# Side-chain changes in a minibinder for a RimJ/RimL acetyltransferase

The target was a RimJ/RimL family protein N-acetyltransferase from Microbacteriaceae.

Target sequence: MIPATLTTARLRLDAISSADNDAVFEYCNDTDLQGYVPVPVPYTHQAAASYTEGYAPKAPWLWAIRLLEEQRLLGVIELKPHELRSAELGYWLGDPHRGQGIMTEAAMAVIDFGFSADGAALAHIDWCAVVGNIGSATVAQKIGMRYEGLRRQSLPHRDRRLDAWFASILSTDDREPQTGWPL

Starting binder: SSFMEKGSDEDFEYFLNFLYTDSGVSFEGLSREEYLEKYKNASEEEKKKMKEKLEKALDKAFSSMSAAGLDD

Backbone model:
């Protein structure tokens, strides 16, 4: 499947392809990312190819994040469908590109598409992340997600289960940064 | 896909380890070691079917990747 191209002030969100394999390989070998996201370790070129060539074509709403005029993948953002007009928002950003508001900007465009009648026409978008993943939680907070709690040992990660934060946003909610987060 | 067309026995083991460790997946009620041994002894036709099953489990595991946007 090929997602609709989205644009922001400085970003282009479009389809992932095998041209992105080297960037995926580089960024998924980051130990901070690996601590919060269950990717194979060590991350290999075959893992990157399986992701970009195997998984991505089957995902309805999966975007590479790029600067407007550039081809290099900076990160990934996805809406993973649930039944009855819902999806889970997921994302990761390459280490050199963090701390610049890039993911918040991308995530706002994605939830606008998610809720739009001309887009995915969703009513509900949820999110979860391993407790301590402050960067991910900050993005979710800034786009207007409402924090819903900590669920003990709710996410498998390597050979154990980790605590996770959960949040959601409804199509009728404002998208202002929210209070009530354990940040 | 690249895994279906080019995946070696070593690639199969690599992804099998990941699935059993990180995703809590098991195949046919077998341990990781038992399933890997079954794969190594399988005909080429059966190996293809086992790769297809593994790829479907990988797709599910990849769809579980969420929330690594460190910093703003």
């Amino acid at each position: 499947m090929i997602p609709a191209t989205l644009t922001t002030a400085r970003l282009r969100l479009d389809a992932i392809s095998s041209a992105d394999n080297d960037a995926v390989f580089e960024y998924c070998n980051d130990t901070d990312l690996q601590g919060y996201v269950p990717v194979p370790v060590p991350y290999t070129h075959q893992a990157a190819a399986s992701y970009t060539e195997g998984y991505a074509p089957k995902a309805p709403w999966l975007w590479a994040i790029r600067l407007l005029e550039e081809q290099r993948l900076l990160g990934v953002i996805e809406l993973k469908p649930h039944e009855l007009r819902s999806a889970e928002l997921g994302y990761w950003l390459g280490d050199p590109h963090r701390g610049q508001g890039i993911m918040t900007e991308a995530a706002m465009a994605v939830i606008d598409f998610g809720f739009s009648a001309d887009g995915a026409a969703l009513a509900h978008i949820d999110w979860c992340a391993v407790v301590g993943n402050i960067g991910s939680a900050t993005v979710a907070q800034k786009i207007g997600m409402r924090y819903e709690g900590l669920r003990r040992q709710s996410l498998p990660h390597r050979d154990r289960r980790l605590d996770a934060w959960f949040a959601s946003i409804l199509s009728t909610d404002d998208r202002e940064p929210q209070t009530g987060w354990p940040l | 896909s690249s895994f279906m067309e080019k995946g070696s026995d070593e690639d199969f083991e690599y992804f099998l380890n990941f699935l059993y460790t990180d995703s809590g997946v098991s195949f046919e009620g077998l341990s990781r070691e038992e399933y890997l041994e079954k794969y190594k002894n399988a005909s080429e036709e059966e190996k293809k079917k086992m790769k297809e099953k593994l790829e479907k489990a990988l797709d599910k595991a990849f769809s579980s990747m969420s929330a690594a946007g460190l910093d703003d």

All structures and outcomes here were computed, so each ranking reflects a prediction rather than a laboratory measurement.

1. Tryptophan in place of Phe18, in the binder's second helix, ranked better than the starting design. Phenylalanine had rested on the target loop of Pro38, Val39 and Pro40. Tryptophan still covered Val39 and Pro40 and added a hydrogen bond to the Pro38 backbone, probably benefiting from a ring NH that phenylalanine lacks. This mutant became the running best.

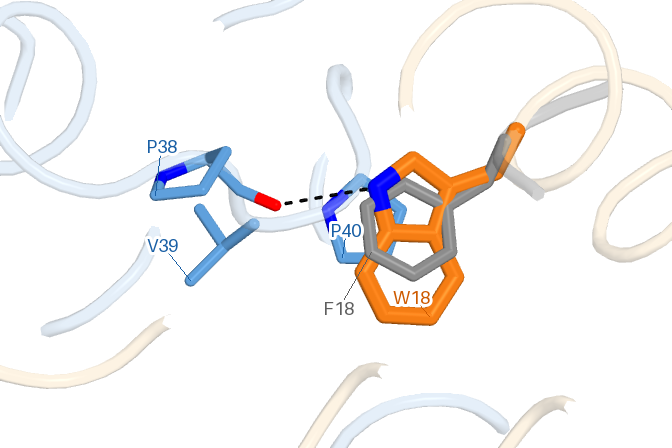
Tryptophan (orange) in place of Phe18 (gray), with target Pro38, Val39 and Pro40 (blue). Throughout, dashed lines are the polar contacts of just the one model drawn; the text goes by what most predictions agree on, which may be fewer bonds.

2. Leucine in place of Ser2, in the first helix, ranked worse than the running best. Both residues lay against target Glu53, so the greasier side chain found no nonpolar partner, a possible reason for the decline.

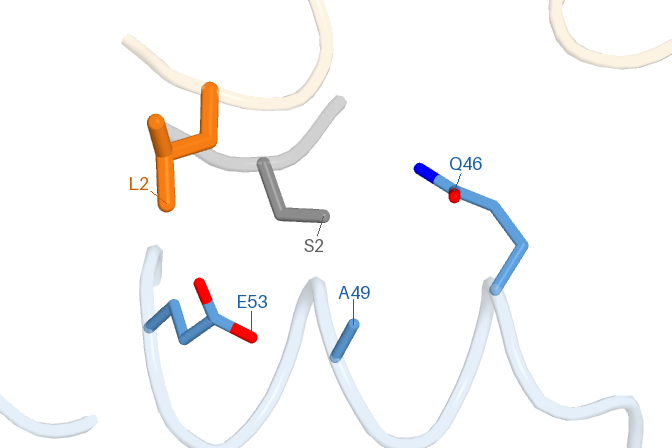
Leucine in place of Ser2, with target Gln46, Ala49 and Glu53.

3. With valine in place of Phe3, also in the first helix, the design ranked worse. The ring had only grazed target Gln46 and Ser50, whereas valine packed against Ser50 and Glu53. Binder Phe15 lost its contact with Ser50, which may have offset that gain.

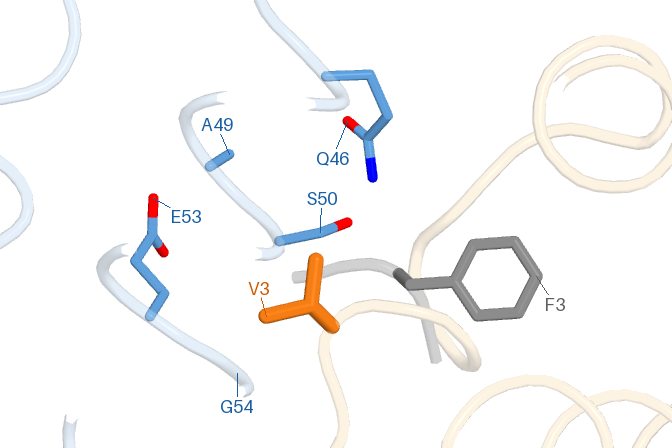
Valine in place of Phe3, with target Gln46, Ser50 and Glu53.

4. Tyrosine in place of Phe3 ranked worse. It packed against target Ser50 and Gly54, and its backbone hydrogen-bonded to Gln46 and Ser50. Binder Phe15 again left Ser50, and other contacts came and went. Both changes at position 3 may have made local contacts at the expense of the wider fit.

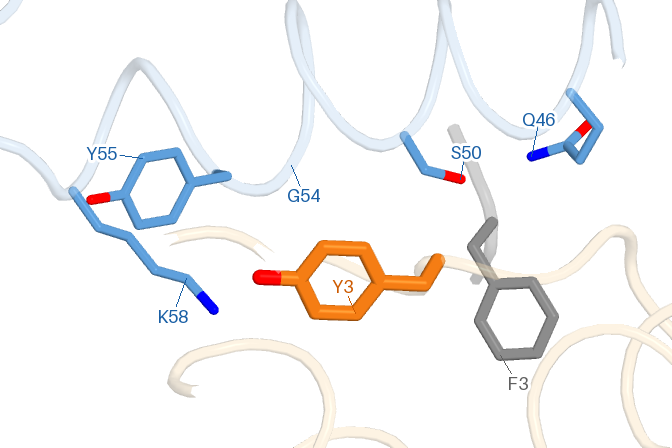
Tyrosine in place of Phe3, with target Gln46, Ser50 and Gly54.

5. Valine in place of Ser63, in the fourth helix, gave a far worse ranking. Packing on target Tyr55 and a backbone hydrogen bond to target Lys80 both survived, so the contacts left the drop unexplained. A nonpolar side chain branching close to the backbone may have fitted poorly at this helix end.

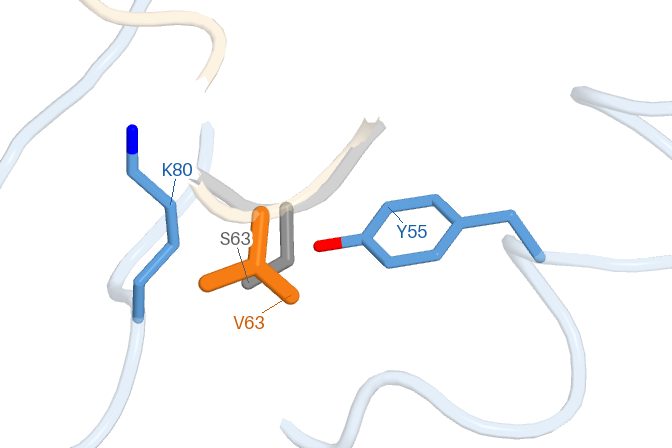
Valine in place of Ser63, with target Tyr55 and Lys80.

6. The mutant with methionine in place of Glu55, in the fourth helix, ranked worse. Glutamate had brushed target Gly54 and Lys58, while methionine made no lasting contact. Even a loosely placed negative charge may have helped near that lysine.

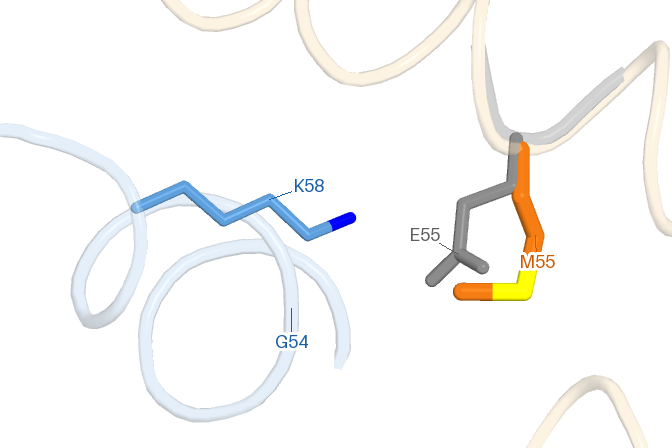
Methionine in place of Glu55, with target Gly54 and Lys58.

7. Glutamate in place of Tyr14, in the second helix, ranked far worse. Tyrosine had packed on target Pro40, Thr44 and Ala47 and hydrogen-bonded to the backbone of Pro42 and Thr44. Glutamate merely skimmed Thr44 and Gln46. The site apparently needed the ring's broad surface, the hydroxyl at its tip, or both.

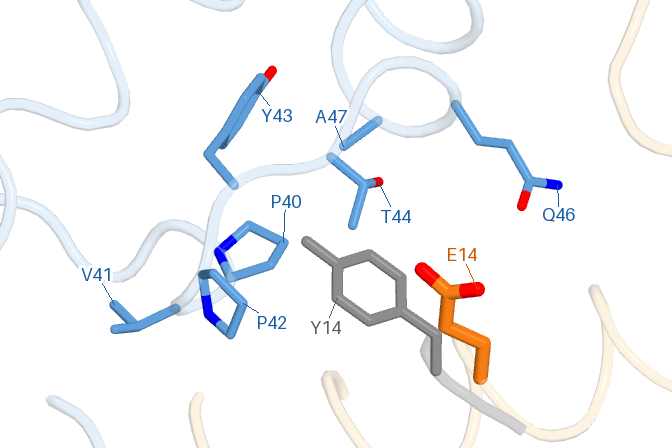
Glutamate in place of Tyr14, with the target stretch from Pro40 to Thr44, plus Gln46 and Ala47.

8. With histidine in place of Phe15, in the same helix, the ranking was far worse. Phenylalanine had spanned target Gln46, Ala47 and Ser50. The smaller, more polar ring met only Ser50, and its new hydrogen bond there seemed a poor exchange for the lost packing.

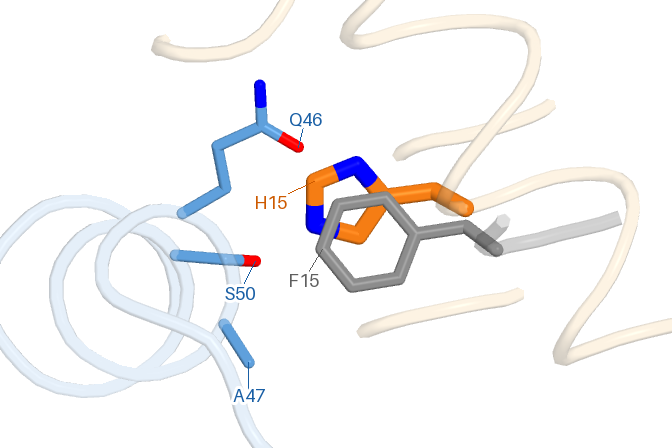
Histidine in place of Phe15, with target Gln46, Ala47 and Ser50.

9. Glutamate in place of Asp72, the binder's last residue, left the ranking about the same. The longer acid kept a hydrogen bond to target Thr104 and still touched Lys142, but lost the salt bridge to that lysine and a hydrogen bond to the Gly101 backbone. New packing on target Thr138 may have compensated. Aspartate was retained.

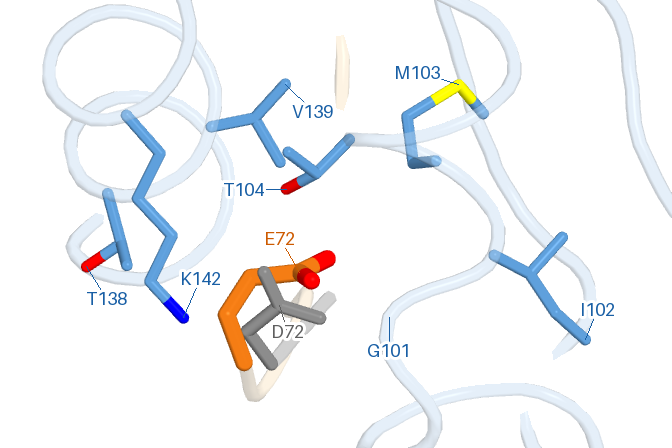
Glutamate in place of Asp72, with target Gly101, Thr104, Thr138 and Lys142.

10. Phenylalanine in place of Asp59, in the fourth helix, ranked far worse. Like aspartate, it packed on target Tyr55 and Lys58, but an uncharged ring could not keep the salt bridge to Lys58. That loss was the likeliest cause.

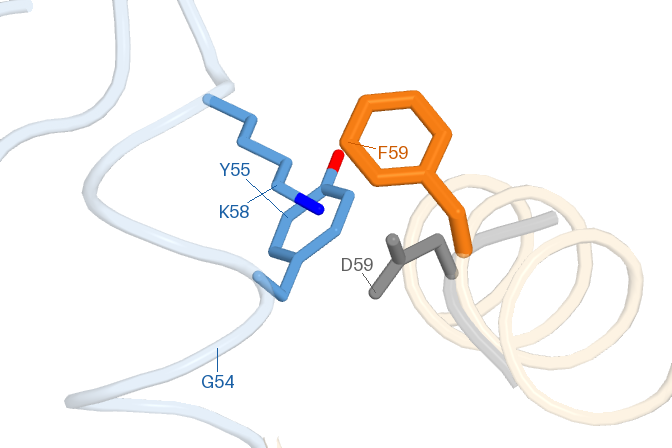
Phenylalanine in place of Asp59, with target Tyr55 and Lys58.

11. Aspartate in place of Ser63 made little difference to the ranking. It preserved serine's contacts and added a hydrogen bond to target Tyr55, but brought its charge close to target Glu78, and the effects may have cancelled. Set beside the valine mutant, this suggested that the position suited small polar residues. Serine stayed.

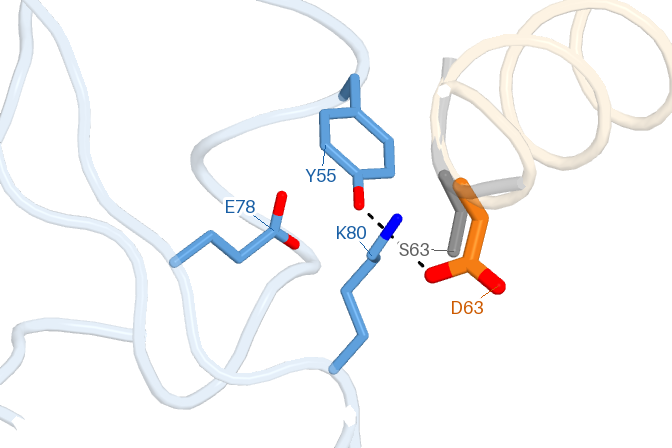
Aspartate in place of Ser63, with target Tyr55, Glu78 and Lys80.

12. Valine in place of Ala68, in the binder's C-terminal loop, ranked worse. Contact with target Val37 remained, but binder residues 68 and 69 both lost their main-chain hydrogen bonds to target Tyr91. The extra bulk probably kept the loop from lying close along that strand.

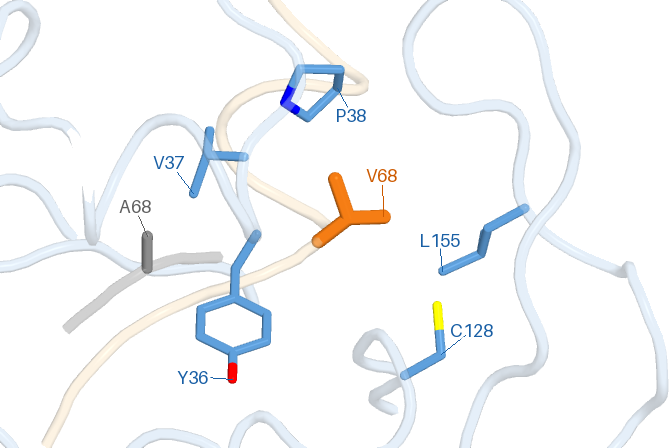
Valine in place of Ala68, with the old binder laid onto the new pose and target Tyr36, Val37 and Pro38 drawn.

13. The mutant carrying tyrosine in place of Asp59 ranked far worse. As with phenylalanine, packing on target Tyr55 and Lys58 persisted while the salt bridge disappeared. A hydroxyl apparently could not stand in for the charge, although ring bulk might also have hurt both mutants.

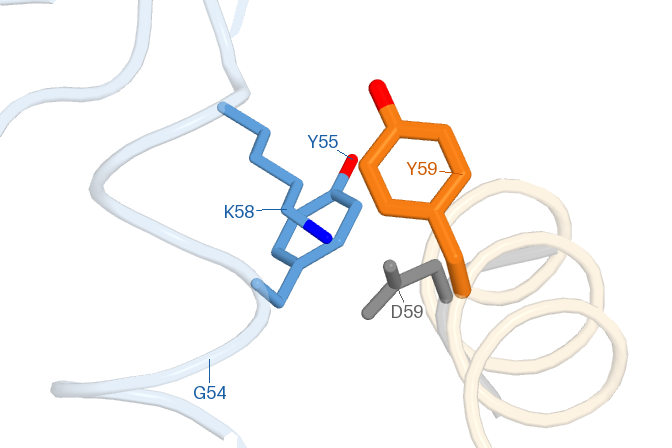
Tyrosine in place of Asp59, with target Tyr55 and Lys58.

14. With histidine in place of Thr21, in the second helix, the ranking hardly moved. Each residue made only glancing contact with target Arg158 and Asp159, consistent with a position at the rim of the interface. Threonine was kept.

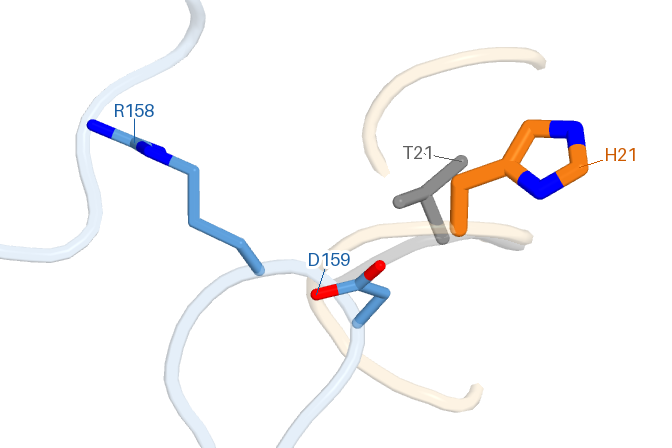
Histidine in place of Thr21, with target Arg158 and Asp159.

15. Tyrosine in place of Phe62, in the fourth helix, ranked better. Phenylalanine had packed on target Ser50, Tyr51 and Tyr55. The new ring stayed against both tyrosines and hydrogen-bonded to Ser50, so the hydroxyl plausibly supplied a polar partner while sparing the aromatic packing. Binder Phe3 also settled onto target Ala49, Ser50 and Gly54. This mutant, which retained Trp18, became the running best.

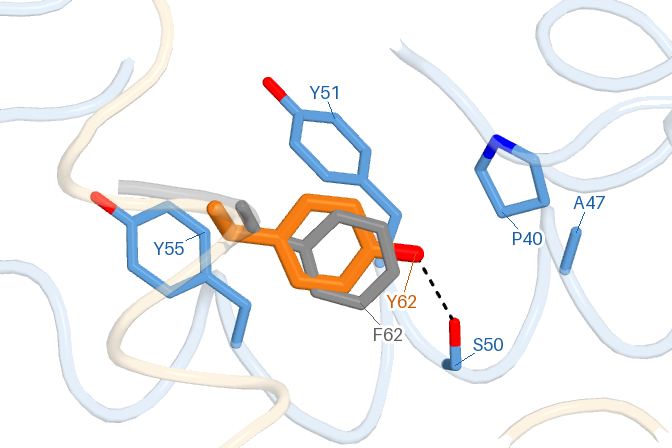
Tyrosine in place of Phe62, with target Ser50, Tyr51 and Tyr55.

16. Valine in place of Leu70, in the C-terminal loop, ranked about level with the running best. Leucine had lain against target Asp32, Leu33, Tyr36 and Arg98. Valine instead packed on Tyr91, Trp92, Leu93 and Met103, with main-chain hydrogen bonds to Gly135 and Ser136. The loop seemed to have found a comparable resting place, and leucine was kept.

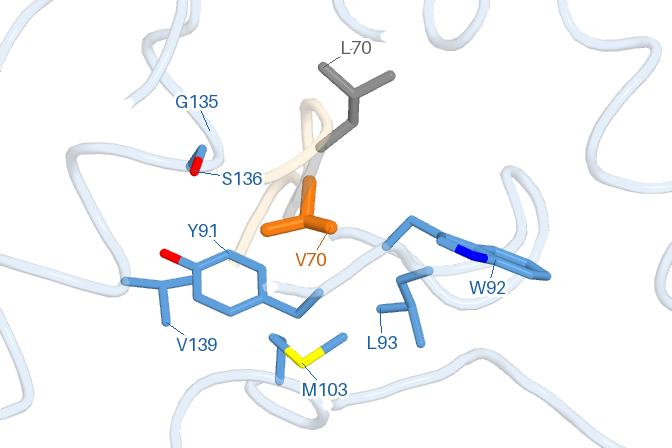
Valine in place of Leu70, with target Tyr91, Trp92, Leu93, Met103, Gly135 and Ser136.

17. Phenylalanine in place of Asp71, in the same loop, left the ranking essentially unchanged. Aspartate had loosely approached target Arg98, Gly99, Gly135 and Ser136, while the ring packed on Arg98. Neither chemistry appeared to matter much here, and aspartate remained.

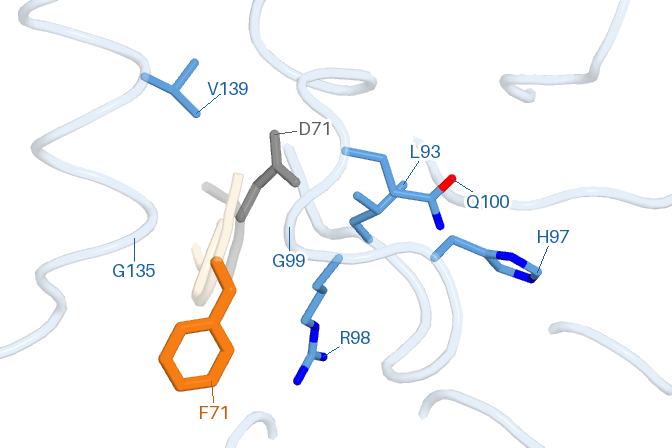
Phenylalanine in place of Asp71, with target Arg98, Gly99 and Gly135.

18. With valine in place of Trp18, the design ranked worse. Valine reached only target Pro40, giving up the packing on Val39 and the hydrogen bond to Pro38. Binder Tyr14 also lost contact with Pro40, and binder Met65 with target Val37, suggesting that the large ring had supported the surrounding interface. Tryptophan stayed.

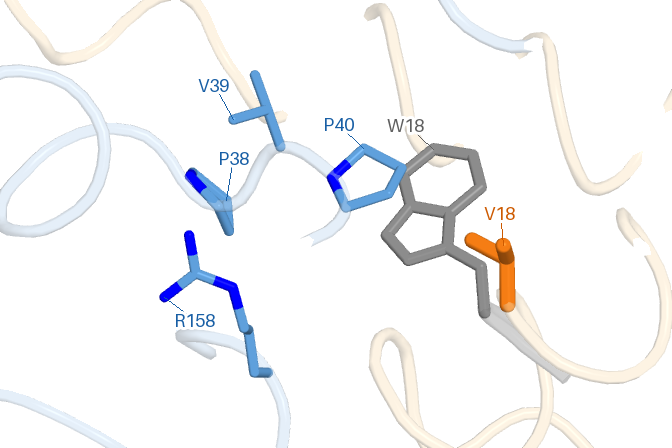
Valine in place of Trp18, with target Pro38, Val39 and Pro40.

The best design overall carried tryptophan in place of Phe18 and tyrosine in place of Phe62. It ranked far better than the start, and its interface was predicted with confidence.

Final binder: SSFMEKGSDEDFEYFLNWLYTDSGVSFEGLSREEYLEKYKNASEEEKKKMKEKLEKALDKAYSSMSAAGLDD

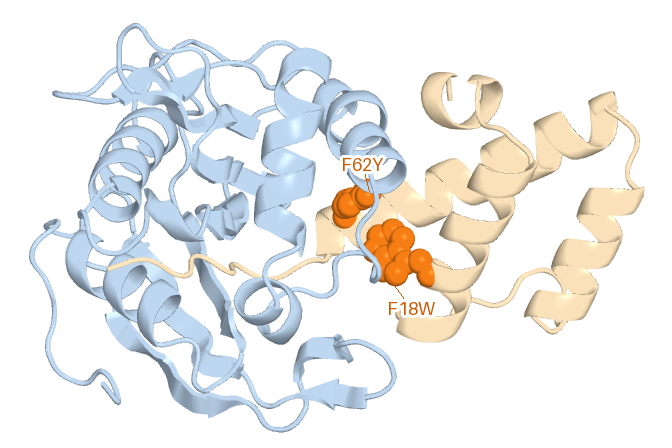
The final complex, with the target pale blue, the binder pale orange and the side chains that differ from the start as orange spheres.

The predictions favored a set of aromatic binder residues over the target surface from Pro38 to Tyr55. Trp18 and Tyr14 combined packing with hydrogen bonds along the proline-rich loop, Phe15 covered the adjoining helix, and Tyr62 lay against target Tyr51 and Tyr55 while bonding to Ser50. Both improvements added a hydrogen-bonding group to an existing aromatic contact, although the same step at binder position 3 ranked worse.

Elsewhere on the binder, the predictions favored acids at 59 and, less strongly, 55, facing target Lys58, a small polar residue at 63, and alanine at 68, where the loop paired with target Tyr91. Positions 21, 70, 71 and 72 tolerated the changes tried. The changes they argued against were smaller side chains at 3, 14, 15 or 18, aromatic rings at 59, valine at 63 or 68, and greasy residues at 2 or 55, beside the target's charged groups.